# Editing a minibinder against a DH domain-containing protein

The target was a DH domain-containing protein from Sauria.

Target sequence: LSVLQSSSPSGRRSSSDMAHEAAECRKESILEFVNTEASYGEDLRIIKEEFYLPMQAAGLLTQEQLLGVFSNIQELIDLNENFLEILQEEIDQAFDQVRALRSASLPL

Starting binder: MSKKERKREKRKKKYRKKMRKLLKKILKNPSSEELKELGKVMEEFLEVMAEDYGIDYKRQKKNVEKIFFN

Predicted starting complex, target first:
Amino acid sequence: LSVLQSSSPSGRRSSSDMAHEAAECRKESILEFVNTEASYGEDLRIIKEEFYLPMQAAGLLTQEQLLGVFSNIQELIDLNENFLEILQEEIDQAFDQVRALRSASLPL
Amino acid sequence: MSKKERKREKRKKKYRKKMRKLLKKILKNPSSEELKELGKVMEEFLEVMAEDYGIDYKRQKKNVEKIFFN
């Protein structure tokens, strides 16, 4: 335990510097989550347009088989779009609220 | 663009090209061998989707196997 010198000056960064770095990492993680959900929606549309619709039009599968492989692909696309809309609004509100609180009030 | 996002885009392009090429052949001249190959590519795409998005496609994979490999 005493082998690790926790009192080293190089180990004492200001709490303000550490908080700023943590907030930037959290923001980047949240934005990557949103980008991943948007990519999922794009992949759903690719599946619909490049596989589902051509296979349906050609009669390669019955409607029951299409449902089993693709589920209700349009419903999944619609749900993803609604989710992204809600997610973006919540993220926008959260970031604006934090910024407004910091600018409007003194730190405790 | 992040490294994860570029990797995802590259995999999407790969499977889109492969699937489109196979489906185009099947629509012009259907064969059971090419239908089986399409089923394999569809399973690989579902695996990419599961890895990228954390979604369980076990049921969909089972249906692909039942439909295309019988």
């Amino acid at each position: 335990l005493s082998v690790l010198q926790s009192s080293s000056p190089s180990g004492r960064r200001s709490s303000s510097d550490m908080a700023h770095e943590a907030a930037e990492c959290r923001k980047e993680s949240i934005l990557e989550f949103v980008n991943t959900e948007a990519s999922y929606g794009e992949d759903l549309r690719i599946i619909k347009e490049e596989f589902y619709l051509p296979m349906q039009a050609a009669g390669l599968l019955t409607q029951e088989q299409l449902l089993g492989v693709f589920s209700n692909i349009q419903e999944l696309i619609d749900l993803n779009e609604n989710f992204l809309e809600i997610l973006q609004e919540e993220i926008d509100q959260a970031f604006d609220q934090v910024r407004a609180l910091r600018s409007a009030s003194l730190p405790l | 663009m992040s490294k994860k996002e570029r990797k995802r885009e590259k995999r999407k392009k790969k499977y889109r090209k492969k699937m489109r090429k196979l489906l185009k052949k099947i629509l012009k001249n259907p064969s059971s061998e090419e239908l089986k190959e399409l089923g394999k590519v569809m399973e690989e795409f579902l695996e990419v989707m599961a890895e990228d998005y954390g979604i369980d496609y076990k049921r969909q994979k089972k249906n692909v196997e039942k439909i295309f490999f019988n």

Nothing was measured in the lab: every structure and every effect described here was a computed prediction.

## R to Y at position 8, K to H at 12, I to Y at 26

When these three edits were introduced into the binder's first helix, the predicted complex was weaker. R8 had grazed target T36 and S39, K12 had formed a salt bridge with target D43, and I26 had rested on target L60. The mutant could not be placed reliably. Losing the charge beside D43 may have hurt, but the edits were not separated. The starting design remained the incumbent.

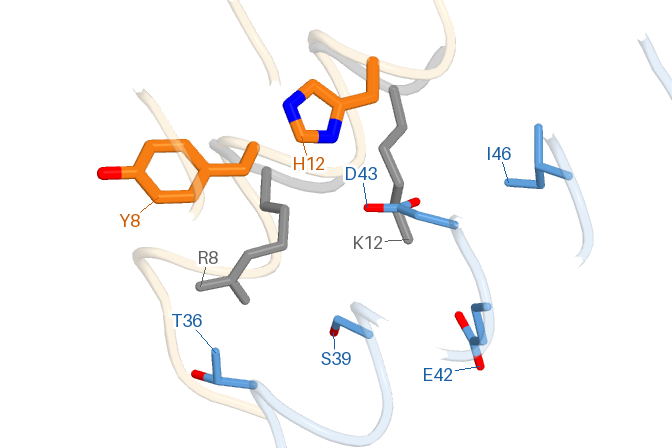
The edits K to H at 12 and R to Y at 8 are overlaid on the earlier pose, with old side chains gray, new ones orange, and target T36, S39, E42, D43 and I46 blue. The close-ups each come from a single predicted structure, whose polar contacts are dashed; only those that persist from model to model count as bonds in the text.

## Y to N at position 53

The mutant with N at 53 was predicted to be a severely compromised binder. Y53, on helix 2, had lain against target T36, S39, Y40 and D43, hydrogen bonding to D43 and the backbone of S39 and Y40. No dependable pose emerged, but asparagine was probably too small to span that patch.

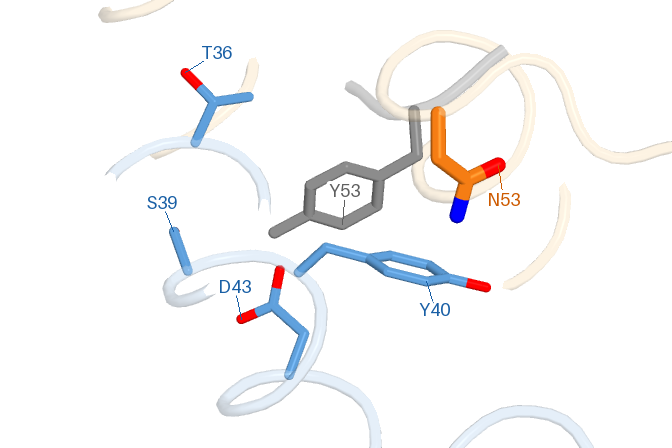
Y to N at position 53 is shown with target T36, S39, Y40 and D43.

## I to N at position 67

As a result of I to N at 67, predicted affinity decreased. I67, on helix 3, had packed against target Q65. The mutant's placement was uncertain, though a small polar group may have covered the aliphatic part of that glutamine less well.

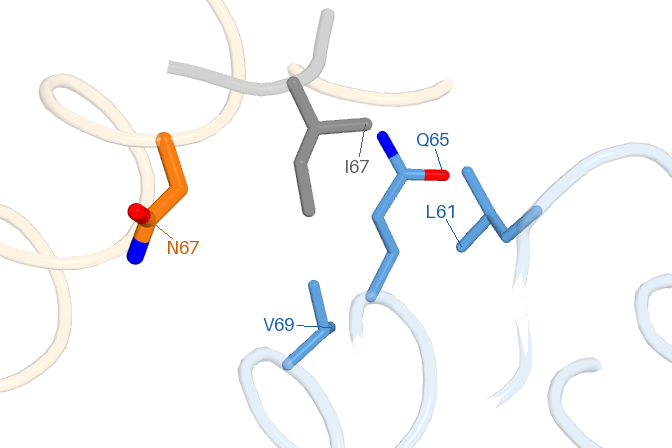
I to N at position 67 is overlaid on the earlier pose beside target L61, Q65 and V69.

## K to R at position 4, M to Y at 19, Y to I at 53

With these three edits, the modelled complex was much weaker. On helix 1, K4 had only brushed target E32, while M19 had leaned on target F51. Isoleucine at 53 removed both the ring and the hydroxyl from the patch around target D43. That loss was a likely cause, although combined edits and an unresolved pose left the blame unassigned.

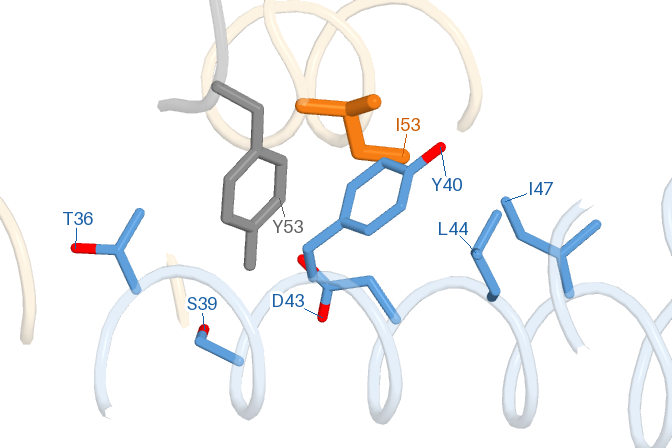
Y to I at position 53 is shown among target T36, S39, Y40, D43, L44 and I47.

## N to R at position 63

The mutant with R at 63 behaved as a poorer binder in the prediction. N63, on helix 3, had sat against target G68 and hydrogen bonded to its backbone. Glycine lets a short amide approach the main chain closely, and arginine was perhaps too long to do the same, though its position could not be established.

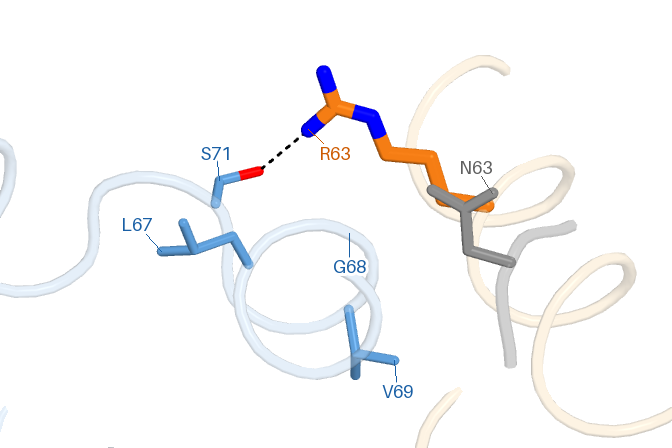
N to R at position 63 is shown with target L67, G68, V69 and S71.

## Q to M at position 60

Changing Q to M at 60 sharply lowered computed affinity. Q60, on helix 3, had hydrogen bonded to target S71. There was no trustworthy pose to inspect, but methionine is similar in length and lacks the amide, which suggested that the polar group mattered.

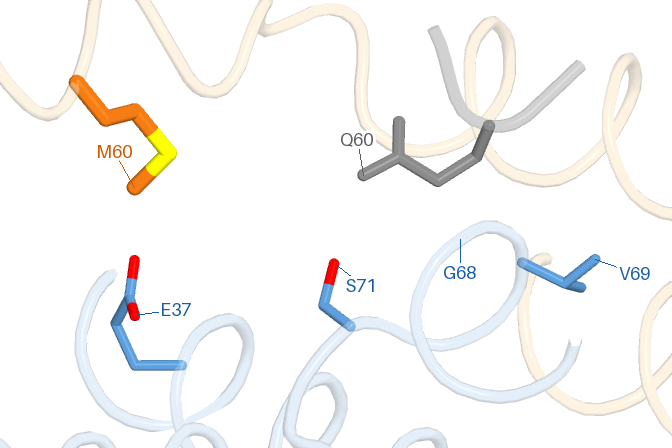
Q to M at position 60 is overlaid on the earlier pose near target E37, G68, V69 and S71.

## I to L at position 67

When leucine replaced I67, the predicted complex was weaker. The edit preserved size and hydrophobicity next to target Q65, yet gave no reliable pose. Since asparagine had also lost ground, the fit may have depended on isoleucine's particular branching.

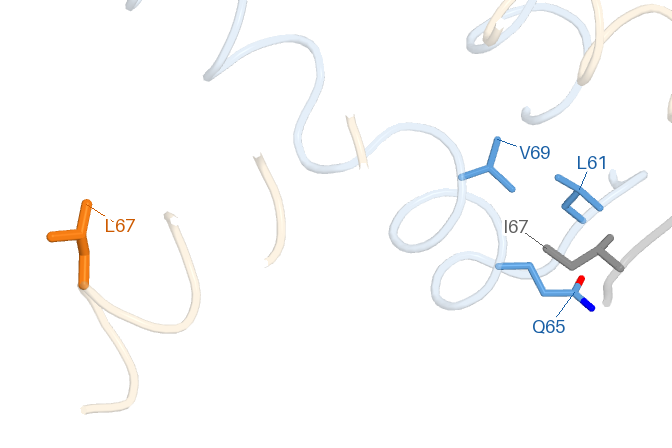
I to L at position 67 is overlaid on the earlier pose with target L61, Q65 and V69.

## Y to L at position 53

The mutant with L at 53 was modelled as a compromised binder. Its side chain could make none of tyrosine's hydrogen bonds to target S39, Y40 and D43. The penalty was smaller than with asparagine, possibly because some hydrophobic packing survived, but the pose was too uncertain to tell.

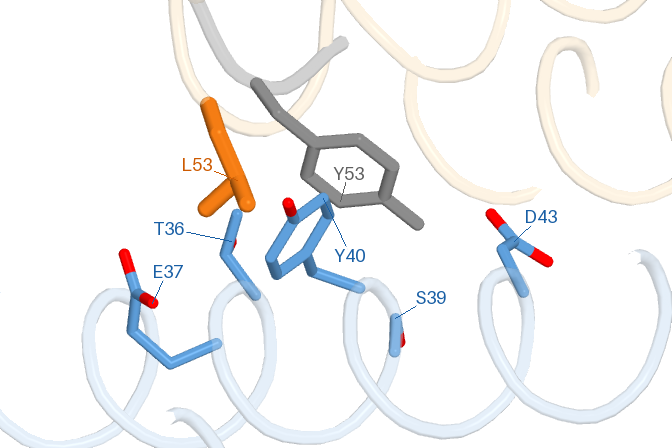
Y to L at position 53 is overlaid on the earlier pose among target T36, E37, S39, Y40 and D43.

## Q to Y at position 60

As a result of Q to Y at 60, expected affinity fell steeply. Tyrosine can hydrogen bond, but its rigid ring probably could not put a polar group where glutamine had met target S71. The mutant had no well-defined placement, and the incumbent was still the starting design.

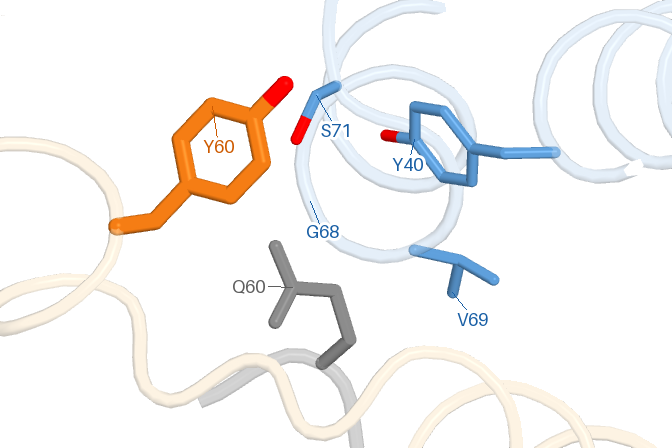
Q to Y at position 60 is overlaid on the earlier pose beside target Y40, G68, V69 and S71.

## E to R at position 9

When E to R at 9 was introduced, the predicted complex was much tighter. E9, on helix 1, had made no consistent contact, and R9 only skimmed target S39, so direct contacts hardly explained the gain. Electrostatics may have, since the edit replaced a negative charge with a positive one near the target's acidic E42 and D43. This mutant became the incumbent.

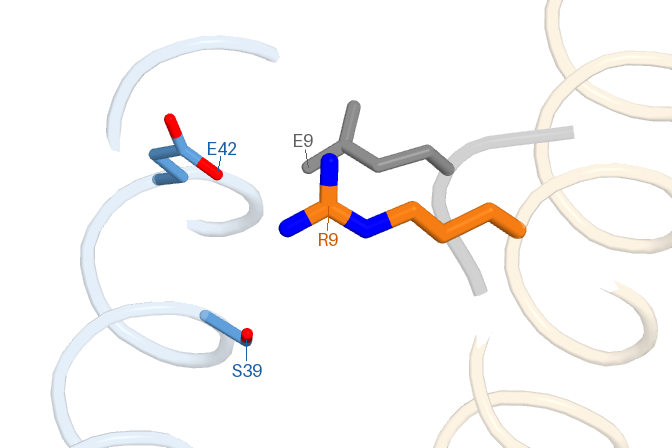
E to R at position 9 is shown with target S39 and E42.

## M to R at position 19, L to I at 23, Y to R at 53

This triple mutant was predicted to bind far more poorly than the new incumbent and was dropped. M19 had packed against target F51, L23 against target F51 and M55, and Y53 against the patch around target Y40. Putting two charges into these packed sites was plausibly costly, but no pose was secure and no edit was isolated here.

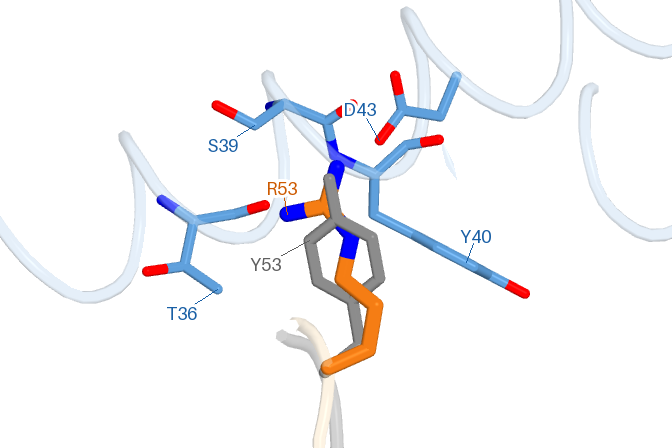
Y to R at position 53 is overlaid on the earlier pose with target T36, S39, Y40 and D43.

## Y to V at position 53

With Y to V at 53, computed affinity dropped greatly. Valine is short and nonpolar, so it presumably could neither cover target T36, S39, Y40 and D43 nor replace the hydrogen bonds. The mutant could not be positioned with confidence, and the incumbent kept Y53.

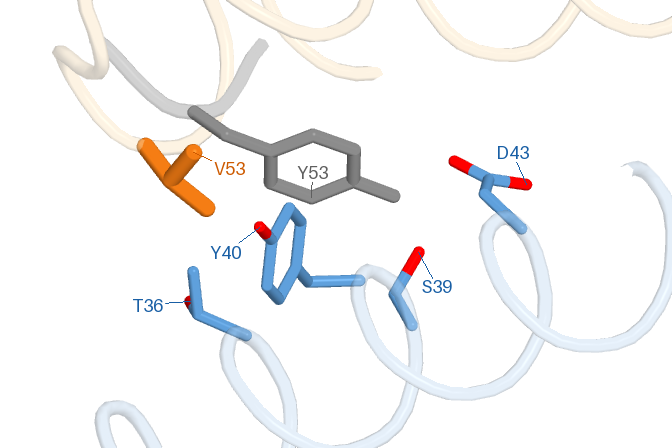
Y to V at position 53 is shown against target T36, S39, Y40 and D43.

## K to R at position 12, I to A at 26, V to I at 64

When these three edits were made together, the modelled complex was tighter. R12 kept lysine's salt bridge to target D43 and added a hydrogen bond to target S39, as a guanidinium's several donors allow. A26 gave up the contact with target L60, while I64, on helix 3, packed against target V69 as valine had.

Elsewhere, binder R16 gained a salt bridge to D43, binder M42 met target M55, and Y53 gained a hydrogen bond to S39 while losing one to the backbone of target Y40. No single edit could be credited, and all three joined R9 in the incumbent.

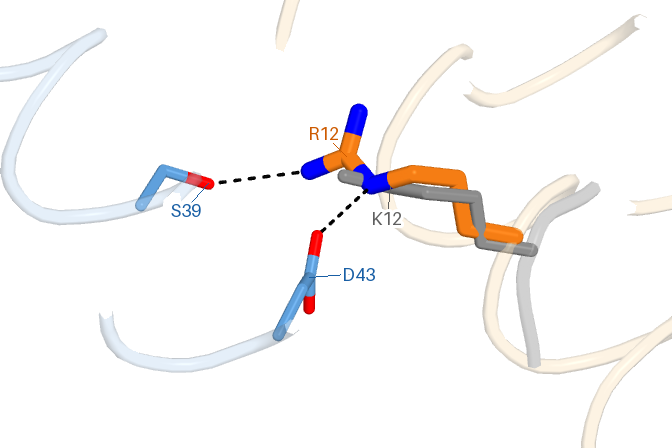
K to R at position 12 is shown with target S39 and D43.

## Q to N at position 60

The mutant with N at 60 behaved as an improved binder in the prediction. N60 retained the hydrogen bond to target S71 and added bonds to the backbone of target G68 and V69, while binder Y53 recovered its bond to the backbone of target Y40. One methylene shorter, the amide apparently sat better against the end of this target helix. That reading also fitted the losses with methionine and tyrosine, which lack a side-chain amide. The edit was carried forward.

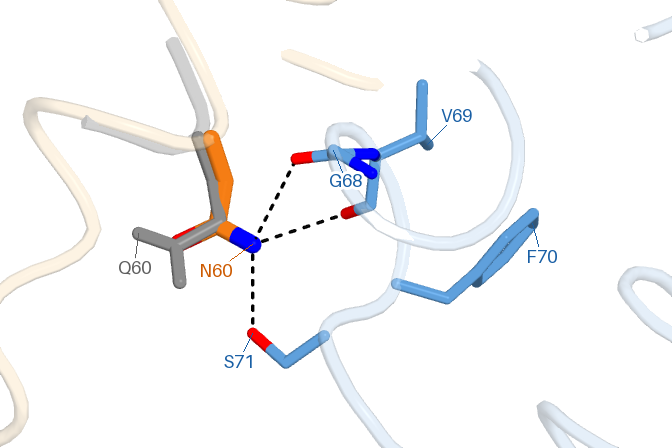
Q to N at position 60 is shown beside target G68, V69, F70 and S71.

## R to Y at position 16

After R to Y at 16, predicted affinity held about level. R16, on helix 1, had formed a salt bridge with target D43 and lain against target I46 and F51. Y16 kept that packing and offered D43 a hydrogen bond instead, while binder N60 lost its bond to the backbone of target G68. The charge seemed dispensable, but with no gain the incumbent stood.

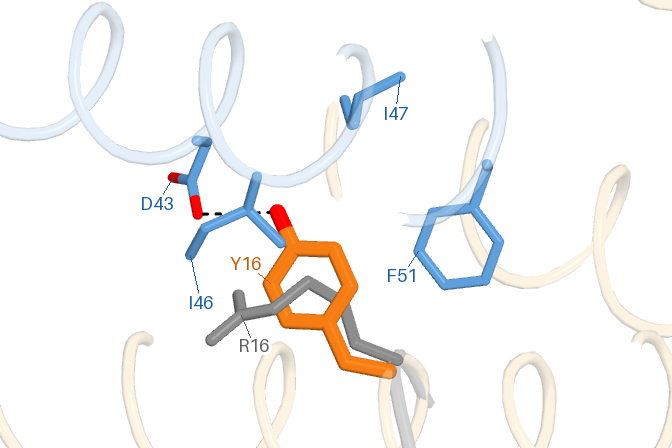
R to Y at position 16 is shown with target D43, I46, I47 and F51.

## R to L at position 16

When leucine replaced R16, the predicted complex was about as tight as before. L16 still packed against target I46 and F51 but made no polar contact with target D43. All three residues shared that packing, so it probably mattered more here than the salt bridge. R16 stayed.

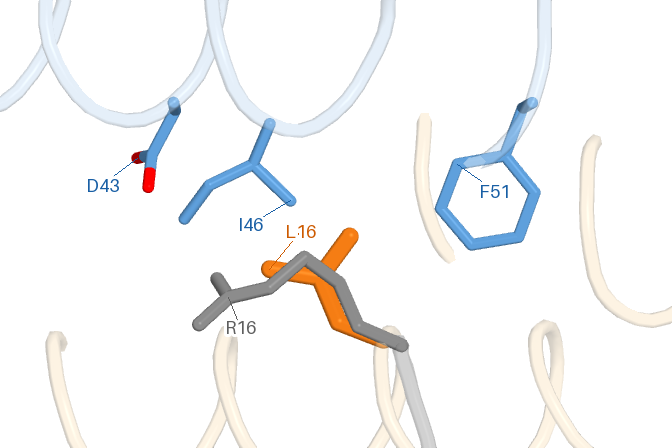
R to L at position 16 is shown with target D43, I46 and F51.

## L to K at position 46

The mutant with K at 46 was modelled as a much poorer binder. L46, on helix 2, had made no persistent target contact. K46 hydrogen bonded to the backbone of target V69, and binder M42 gained packing against target F70. However, R12 lost its bond to target S39, R16 its packing against target F51, and Y53 its bond to the backbone of target Y40. Leucine may have supported the binder's helices in a way that a charged side chain could not. The edit was dropped.

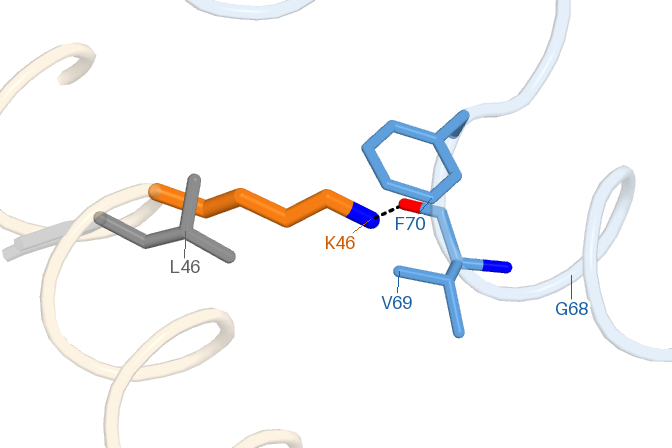
L to K at position 46 is shown near target G68, V69 and F70.

## Y to R at position 53

As a result of Y to R at 53 alone, predicted affinity decreased sharply. Arginine could in principle pair with target D43, but no convincing pose emerged. A flexible cation apparently could not replace a ring that both packed against and hydrogen bonded to the target helix. The incumbent was unchanged.

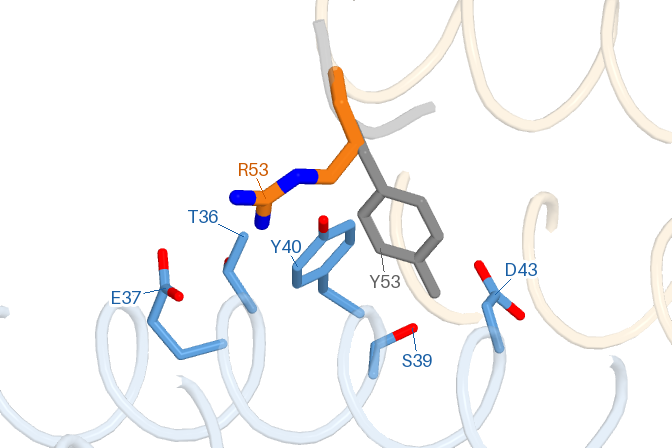
Y to R at position 53 is shown among target T36, E37, S39, Y40 and D43.

## The resulting design and what the target wants

The best design was predicted to bind far better than the start. It carried E to R at position 9, K to R at 12, I to A at 26, Q to N at 60 and V to I at 64.

Final binder: MSKKERKRRKRRKKYRKKMRKLLKKALKNPSSEELKELGKVMEEFLEVMAEDYGIDYKRNKKNIEKIFFN

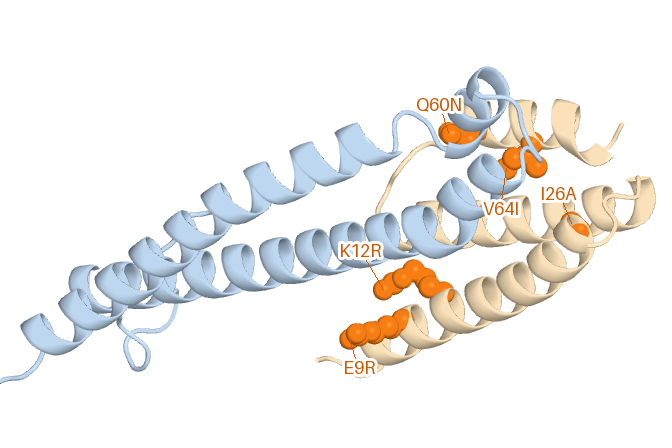
The whole final complex is shown with the target pale blue, the binder pale orange and the side chains that differ from the start as orange spheres.

The predictions favored tyrosine at binder position 53, covering target T36, S39, Y40 and D43 and supplying hydrogen bonds. They also favored positive charge on helix 1 opposite the target's acidic residues. In the final model, binder R9 paired with target E42, R12 and R16 with D43, and R20 with E50. Reversing the charge at 9 gave the one large gain, whereas position 16 accepted uncharged residues that still packed against target I46 and F51.

On helix 3, the predictions favored short amides at 60 and 63, bonded to the target backbone around G68, and isoleucine at 67 against target Q65.

Hydrophobic contacts completed the modelled interface, though none of these was tested alone. Binder M19, L23 and M42 covered target F51 and M55, while binder L27, L35 and F68 met target L60 and L61. Binder F45 lay against target I47, M49 and I55 against Y40, and I64 against V69.

The predictions argued against replacing Y53, removing the amide at 60 or 63, putting leucine or asparagine at 67, or putting lysine at 46, where a new hydrogen bond came with the loss of established contacts elsewhere.